The binder covers a largely helical face of a bacterial four helix bundle protein. This surface combines aromatic side chains, a patch of alanine and proline, a cluster of arginines and a tyrosine on a neighbouring loop. The binder is a 63-residue minibinder that lays two helices against it. All structures and binding effects described here come from computation, and none is an experimental measurement.

Target sequence: MKDFRDLVVWQKSHAFTMEVYRATSRFPDTERYGLTSQLRRSAASIPANIAEGCGRGSDPDLRRFLQMAMGSASESEYHILLAEDLEYIKSDKAERLASGVQEIKRMLATFIAKLAPTNPPKPRA

Starting binder: DAKELYRELGAIQNAQQYFIQQMNKAKAQGPTPESIREYKYYAKLHDEHEPMALKVVAELPKQ

Predicted structure:
């Protein structure tokens, strides 16, 4: 696996990031420093962490960055739910975004599991 | 390169996050002239970084 751009999970997370930027462009100005910023940051962190992990050259490092991408995906999922509940995005758009990030999370989980060490310890917390 | 662009975007967003944290800290001090000035200072810095972030996003691959 040489190039993160060939990974379907990266391609989907990149597309998801672009969709988040489009969806948040219409959020009310009162969210400029809140939900708009938070959702854009968590969304962009997904493909960023995948790409960073692929460049590290070891399975333990790749796994660690994929775990960070999973955290960012979970945060994005929560922010999408909140945006829908606050009526900043309509239910059909929220469902598409949520389905997209949920698919990304399933792909990350599978990828992380394939990289799981067979011996128990990591040196750090 | 998309990896470099995401690194640049992340750095801008980390700076904006720091500015937002300082804005929240200022707001928590209550509405004094000093806390209001501090809030506006960091809001301005955040807003100056926003077009930088959007320019990076516009340069990301369209696939």
């Amino acid at each position: 696996m040489k190039d993160f751009r060939d990974l379907v999970v990266w391609q989907k997370s990149h597309a998801f990031t672009m969709e988040v930027y489009r969806a948040t462009s219409r959020f009310p100005d009162t969210e400029r420093y809140g939900l708009t910023s938070q959702l854009r940051r968590s969304a962009a962190s997904i493909p960023a962490n995948i790409a960073e992990g692929c460049g590290r050259g070891s399975d333990p490092d790749l796994r660690r960055f994929l775990q960070m991408a999973m955290g960012s995906a979970s945060e994005s999922e929560y922010h999408i739910l909140l945006a829908e509940d606050l009526e900043y995005i309509k239910s059909d758009k929220a469902e598409r975004l949520a389905s997209g990030v949920q698919e990304i999370k399933r792909m990350l989980a599978t990828f992380i599991a394939k990289l799981a060490p067979t011996n128990p310890p990591k040196p750090r917390a | 390169d998309a990896k470099e662009l995401y690194r640049e975007l992340g750095a801008i967003q980390n700076a904006q996050q720091y500015f937002i944290q300082q804005m929240n800290k200022a707001k928590a001090q209550g509405p004094t002239p000093e806390s209001i000035r501090e809030y506006k200072y960091y809001a301005k810095l955040h807003d100056e970084h926003e077009p930088m972030a959007l320019k990076v996003v516009a340069e990301l691959p369209k696939q």

Every change is made in the binder. Each variant is built on and compared with the baseline, the best design so far, and its changes are carried forward only if it scores higher.

What does Tyr6Ile + Pro61Thr do to the starting design?

Result: Predicted binding is much weaker. Tyr6, in the binder's first helix, hydrogen-bonds to target His14 and covers target Ala44, Pro47 and Ala48, while the backbone of binder Pro61 bonds to the same histidine. The variant cannot be placed reliably, but isoleucine lacks both the ring and the hydroxyl of tyrosine, which may matter.

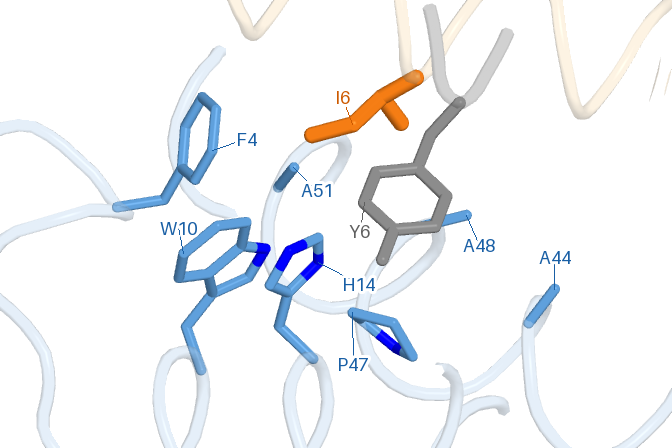
Tyr6Ile near target His14, Ala44, Pro47 and Ala48, with the old side chain gray, the new one orange and target residues blue. Throughout, dashed lines are the polar contacts of just the one model drawn; only those that persist from model to model count as bonds in the text.

How does Lys3Val + Gln13Ile fare?

Result: It scores far below the baseline. Binder Lys3 lies against target Phe4, Ala51 and Glu52, and binder Gln13 hydrogen-bonds to target Tyr21. No dependable complex emerges. Valine has less reach than lysine and an isoleucine side chain cannot hydrogen-bond, so either change could be responsible.

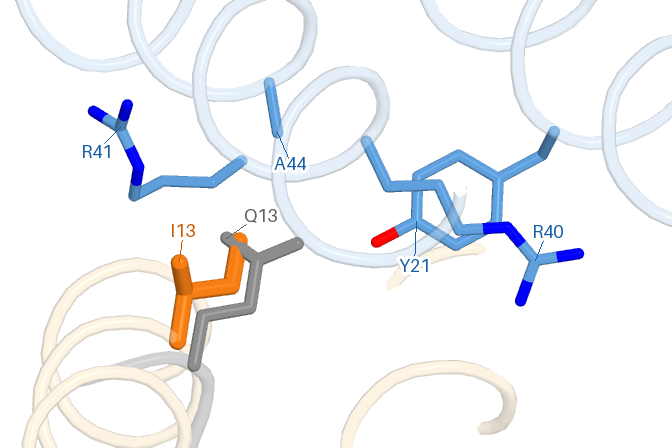
Gln13Ile beside target Tyr21, Arg40 and Arg41.

What happens with Asn14Asp + Pro51Ala?

Result: Predicted binding is much stronger, and this variant becomes the baseline. Binder Asn14 hydrogen-bonds to target Arg41, whereas aspartate, similar in size but negatively charged, forms a salt bridge with it. Binder position 51 has no lasting target contact before or after, though replacing proline may steady the second helix. The two contributions cannot be separated.

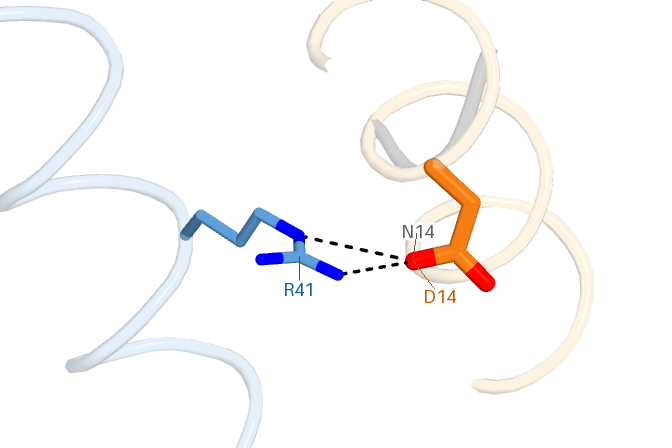
Asn14Asp beside target Arg41.

How does Ile20Leu + Asp47Tyr compare with the baseline?

Result: The pair is expected to hurt greatly. Both original residues touch Tyr33 on the target's loop, and binder Asp47 also hydrogen-bonds to it and forms a salt bridge with target Arg32. The variant's position is uncertain, but a bulky, neutral tyrosine could not keep that charge pairing.

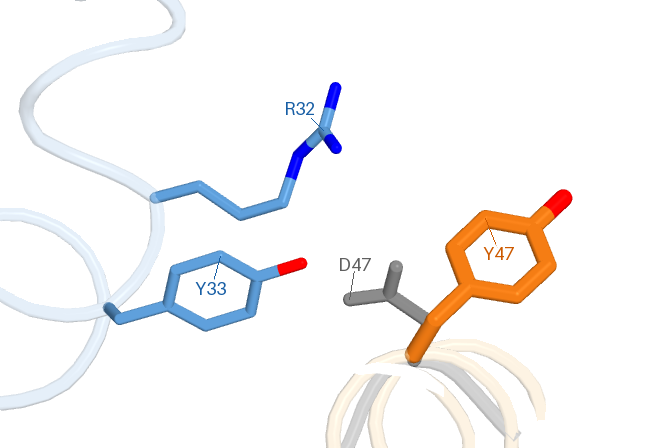
Asp47Tyr near target Arg32 and Tyr33, with the variant overlaid on the earlier pose.

What is the effect of Asp1Ala + Glu50Lys?

Result: The variant scores far below the baseline and has no clear docking position. Binder Asp1 only grazes target Arg5, while Glu50, in the binder's second helix, forms a salt bridge with target Arg40. Putting a positive lysine opposite that arginine seems the likelier cause.

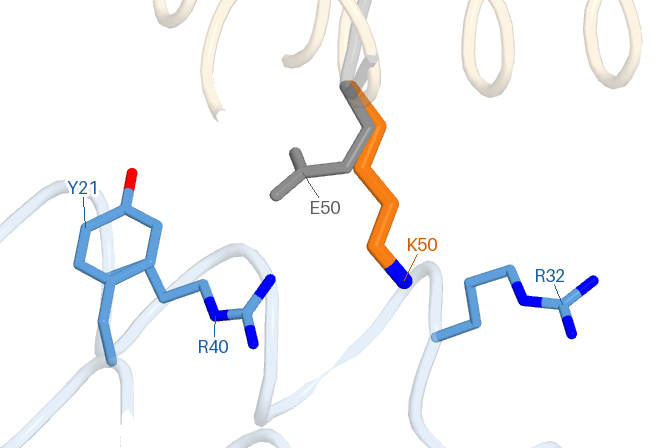
Glu50Lys near target Tyr21, Arg32 and Arg40, overlaid on the earlier pose.

What follows from Tyr6Phe + Asp47His?

Result: Predicted binding is far weaker, with no reliable arrangement of the two proteins. Phenylalanine keeps the ring of binder Tyr6 but lacks a hydroxyl to bond with target His14. Histidine removes the negative charge that binder Asp47 offers target Arg32. Either loss may contribute.

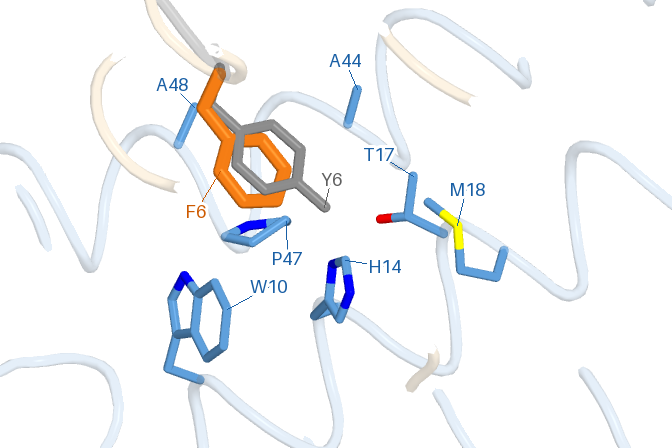
Tyr6Phe near target Trp10, His14 and Pro47, overlaid on the earlier pose.

How does the design respond to Ile20Trp + His46Asn?

Result: It scores far below the baseline. Both binder positions touch target Tyr33 before and after, and the tryptophan adds a hydrogen bond to that residue's backbone. Binder Gln13 and Gln17 also gain hydrogen bonds, to target Arg41 and Gln38 respectively. These contacts do not explain the drop.

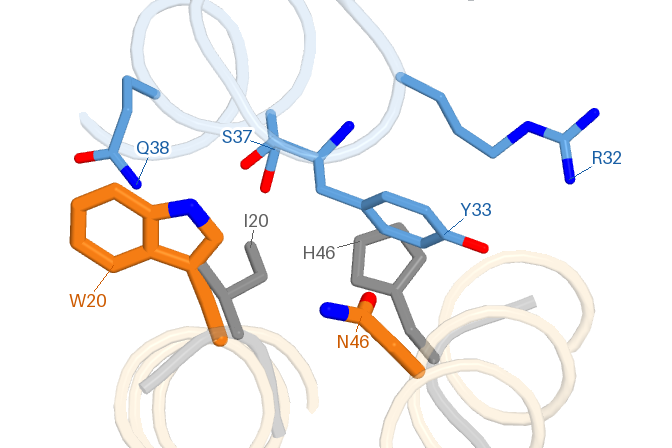
Ile20Trp + His46Asn beside target Arg32, Tyr33, Ser37 and Gln38.

What does Arg7Lys + Glu50Ile do?

Result: These changes are expected to hurt badly. In the baseline, binder Arg7 forms a salt bridge with target Glu52, as binder Glu50 does with target Arg40. The variant's contacts cannot be assigned. Lysine keeps its position's charge while isoleucine does not, so losing the second bridge is the more plausible cost.

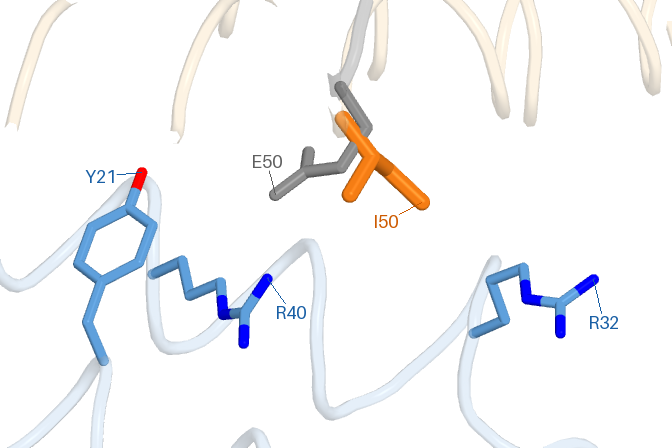
Glu50Ile near target Tyr21, Arg32 and Arg40, overlaid on the earlier pose.

Where does Tyr6Phe + Asp14Leu rank?

Result: It scores far below the baseline, and its placement is unresolved. The changes remove the groups that hydrogen-bond to target His14 and pair with the charge of target Arg41. Hydrophobic bulk is apparently a poor substitute for at least one of these polar links.

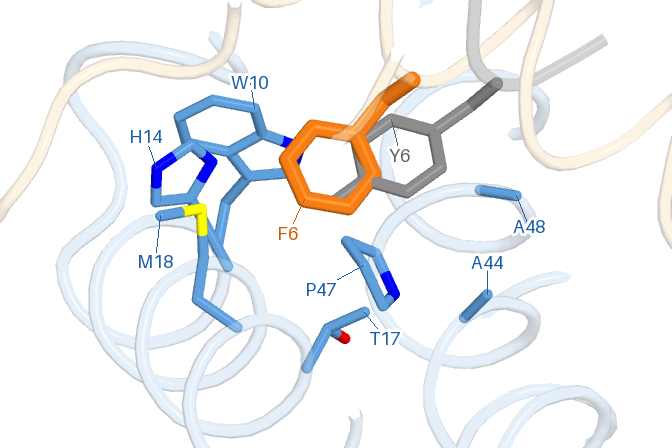
Tyr6Phe beside target Trp10, His14, Ala44 and Pro47.

What comes of Lys3Ser + Arg7Val?

Result: Predicted binding is much weaker, and the binder sits differently on the target. The two long, positive side chains originally meet target Glu52. Binder Ser3 now has no steady partner, and Val7 rests against target Glu103, Arg106 and Met107. This suggests that the original pair helps position the first helix.

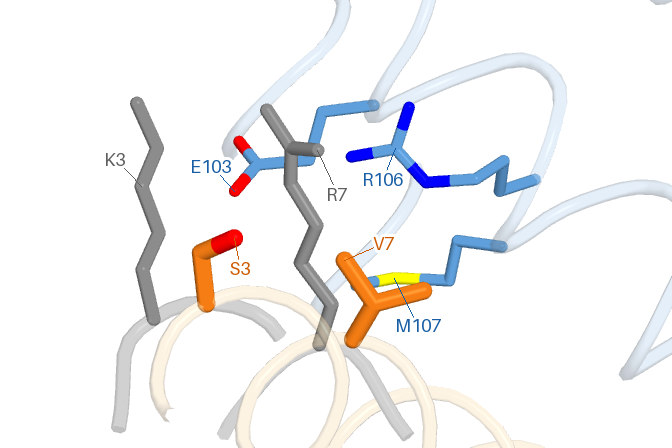
Lys3Ser + Arg7Val with target Glu103, Arg106 and Met107, the old binder overlaid on the new pose.

How does Val57Tyr + Pro61Asn fare?

Result: The combination is expected to hurt greatly. Late in the binder's second helix, Val57 nestles against target Met18 and Tyr21, and the backbone of binder Pro61 bonds to target His14. Tyrosine may be too large for the valine's place, although the modelled complex is too uncertain to show this.

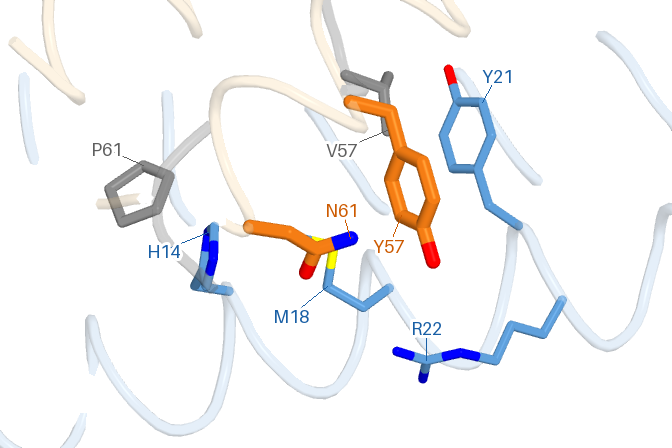
Val57Tyr + Pro61Asn beside target His14, Met18, Tyr21 and Arg22.

What happens with Gln13Tyr + Asp47Gln?

Result: Predicted binding is far weaker, and no trustworthy pose is found. Tyrosine may crowd the spot where binder Gln13 meets target Tyr21 and Arg41. Glutamine at binder position 47 can still make hydrogen bonds, but has no charge for the salt bridge with target Arg32.

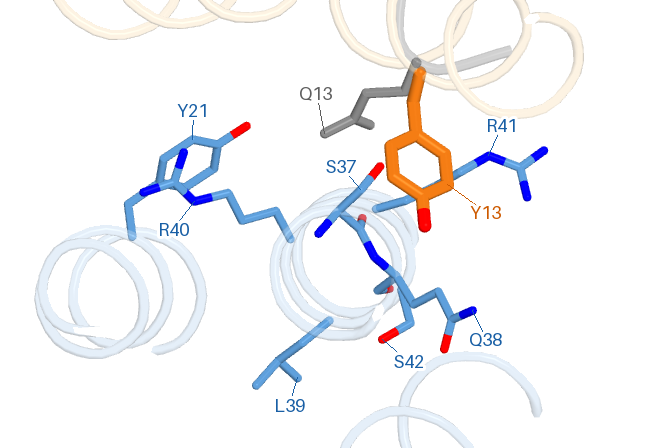
Gln13Tyr near target Tyr21, Arg40 and Arg41, overlaid on the earlier pose.

What is the effect of Tyr39Gln + Pro61Ala?

Result: The variant scores above the baseline and replaces it. Binder Tyr39 only brushes target Tyr33, and the glutamine makes no lasting contact. Binder Ala61 lightly touches target Met18, while the backbone hydrogen bond to target His14 now comes from binder Leu60 instead of Pro61. Alanine may let the helix end settle better, but neither change is tested alone.

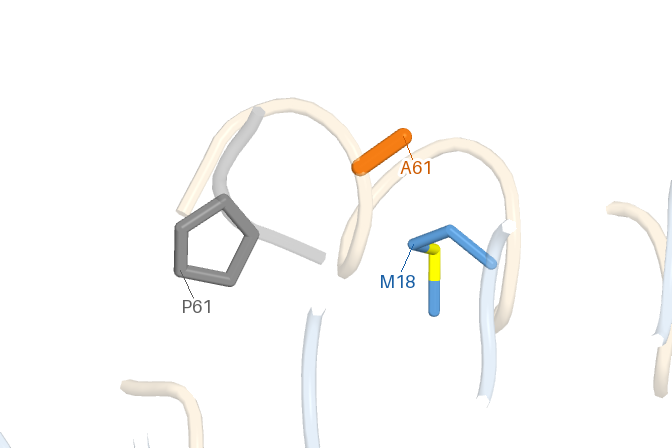
Pro61Ala near target Met18, with the old binder overlaid on the new pose.

How does Ile20Tyr + His46Arg compare with the baseline?

Result: Predicted binding is much weaker. Binder Arg46 keeps contact with target Tyr33 and adds a backbone hydrogen bond to it, but binder Tyr20 only skims that residue and binder Ala43 loses touch with it. Binder Gln17 gains a hydrogen bond to target Arg41, while binder Gln13 loses one to the backbone of target Arg40. Looser packing around the loop may outweigh the gains.

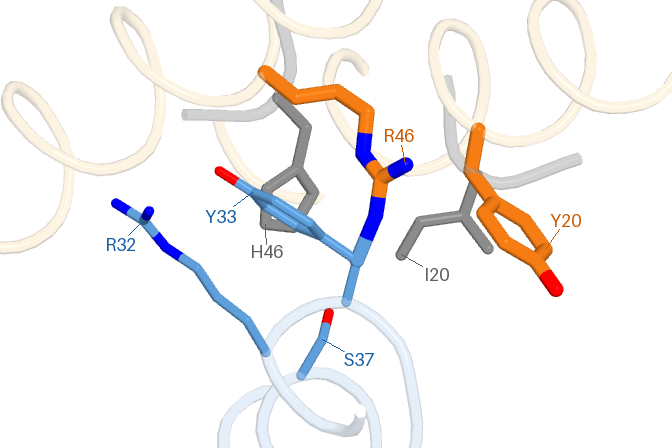
Ile20Tyr + His46Arg beside target Arg32, Tyr33 and Ser37.

What does Tyr6Ile + Met23Val do?

Result: It scores far below the baseline and cannot be docked with confidence. The changes shorten two widely separated side chains of the binder's first helix: Tyr6, which reaches target His14, and Met23, which leans on target Tyr33. Both replacements branch near the backbone and may fall short of those partners.

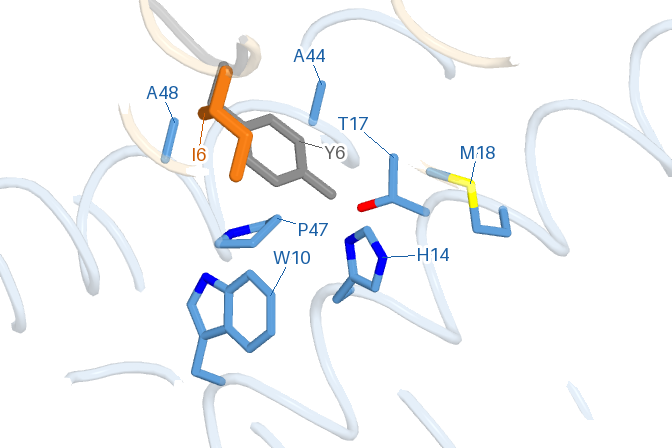
Tyr6Ile near target His14, Ala44, Pro47 and Ala48, overlaid on the earlier pose.

What follows from Lys3Glu + Leu54Lys?

Result: This pair is expected to hurt severely. Binder Glu3 still touches target Phe4 but puts a negative charge near target Glu52. Binder Lys54 gives up the leucine's contact with target Tyr21 and brings a positive charge close to target Arg40. Repulsion at either site could account for the decline.

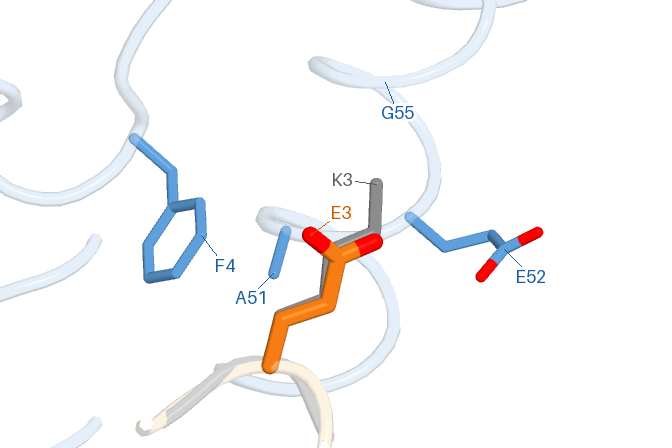
Lys3Glu beside target Phe4, Ala51, Glu52 and Gly55.

Where does Tyr6His + Glu50Tyr rank?

Result: It scores far below the baseline. Binder His6 hydrogen-bonds to target Trp10 instead of His14 and no longer covers target Ala44. Binder Tyr50 lies against target Arg32 and Arg40, trading the salt bridge for a hydrogen bond. Binder Lys3 and Arg7 also lose packing against target Glu52. New contacts, including binder Leu9 against target Ala44, apparently do not compensate.

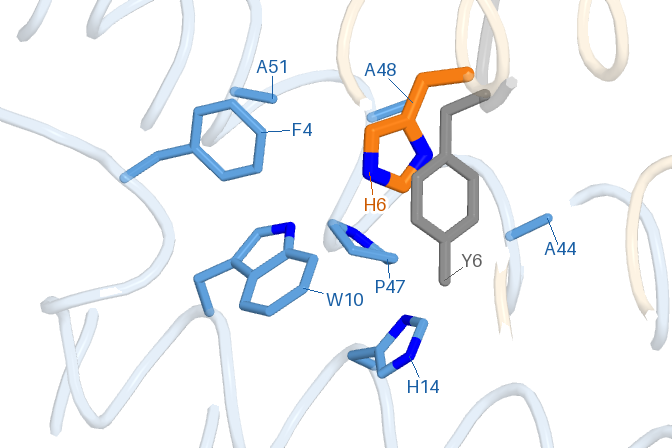
Tyr6His beside target Trp10, His14, Pro47 and Ala48.

How does the design respond to Lys3Thr + Tyr6Gln?

Result: Its predicted binding is much weaker. Binder Thr3 makes only glancing contact with target Phe4 and Arg5, and binder Arg7 loses its packing against target Glu52. Binder Gln6 hydrogen-bonds to target Trp10 but keeps only target Ala48 among the tyrosine's partners. The smaller side chains probably cover too little of this surface.

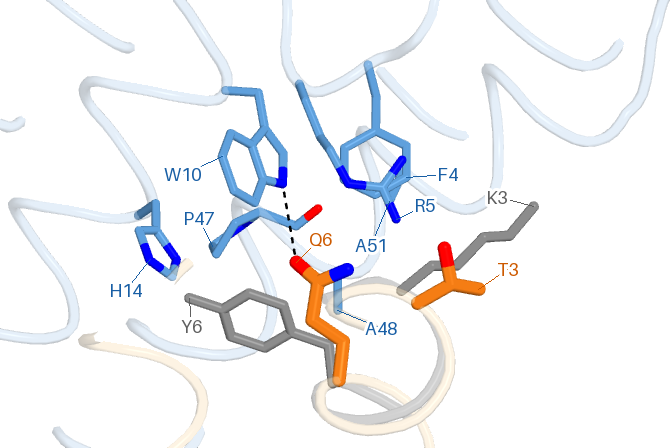
Lys3Thr + Tyr6Gln beside target Phe4, Arg5, Trp10 and Ala48.

The best design overall carries Asn14Asp + Tyr39Gln + Pro51Ala + Pro61Ala, and its predicted binding is much stronger than that of the start, with a confidently modelled interface.

Final binder: DAKELYRELGAIQDAQQYFIQQMNKAKAQGPTPESIREQKYYAKLHDEHEAMALKVVAELAKQ

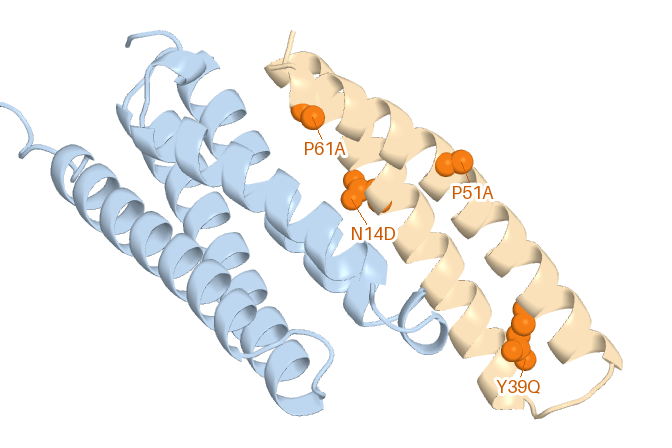
The final complex, with the target pale blue, the binder pale orange and the side chains that differ from the start as orange spheres.

What does this target want from a binder?

Because every variant makes two changes, preferences at single positions are inferences. The predictions favor complementary charge: acidic side chains at binder positions 14, 47 and 50, facing target Arg41, Arg32 and Arg40 respectively, and long, positive ones at binder positions 3 and 7, near target Glu52.

They also favor tyrosine at binder position 6, covering the alanine and proline patch while bonding to target His14, and glutamine at 13, bonding to target Tyr21. Binder Ile20, Met23, Ala43 and His46 supply packing around target Tyr33, while the aliphatic Leu54, Val57 and Leu60 line target Tyr21, Met18 and His14. Both improved variants exchange a proline in the second helix for alanine.

The predictions disfavor neutralizing the salt bridges, bringing like charges together, replacing binder Tyr6, and placing large aromatic rings at binder positions 20 or 57. Extra hydrogen bonds alone do not ensure stronger predicted binding.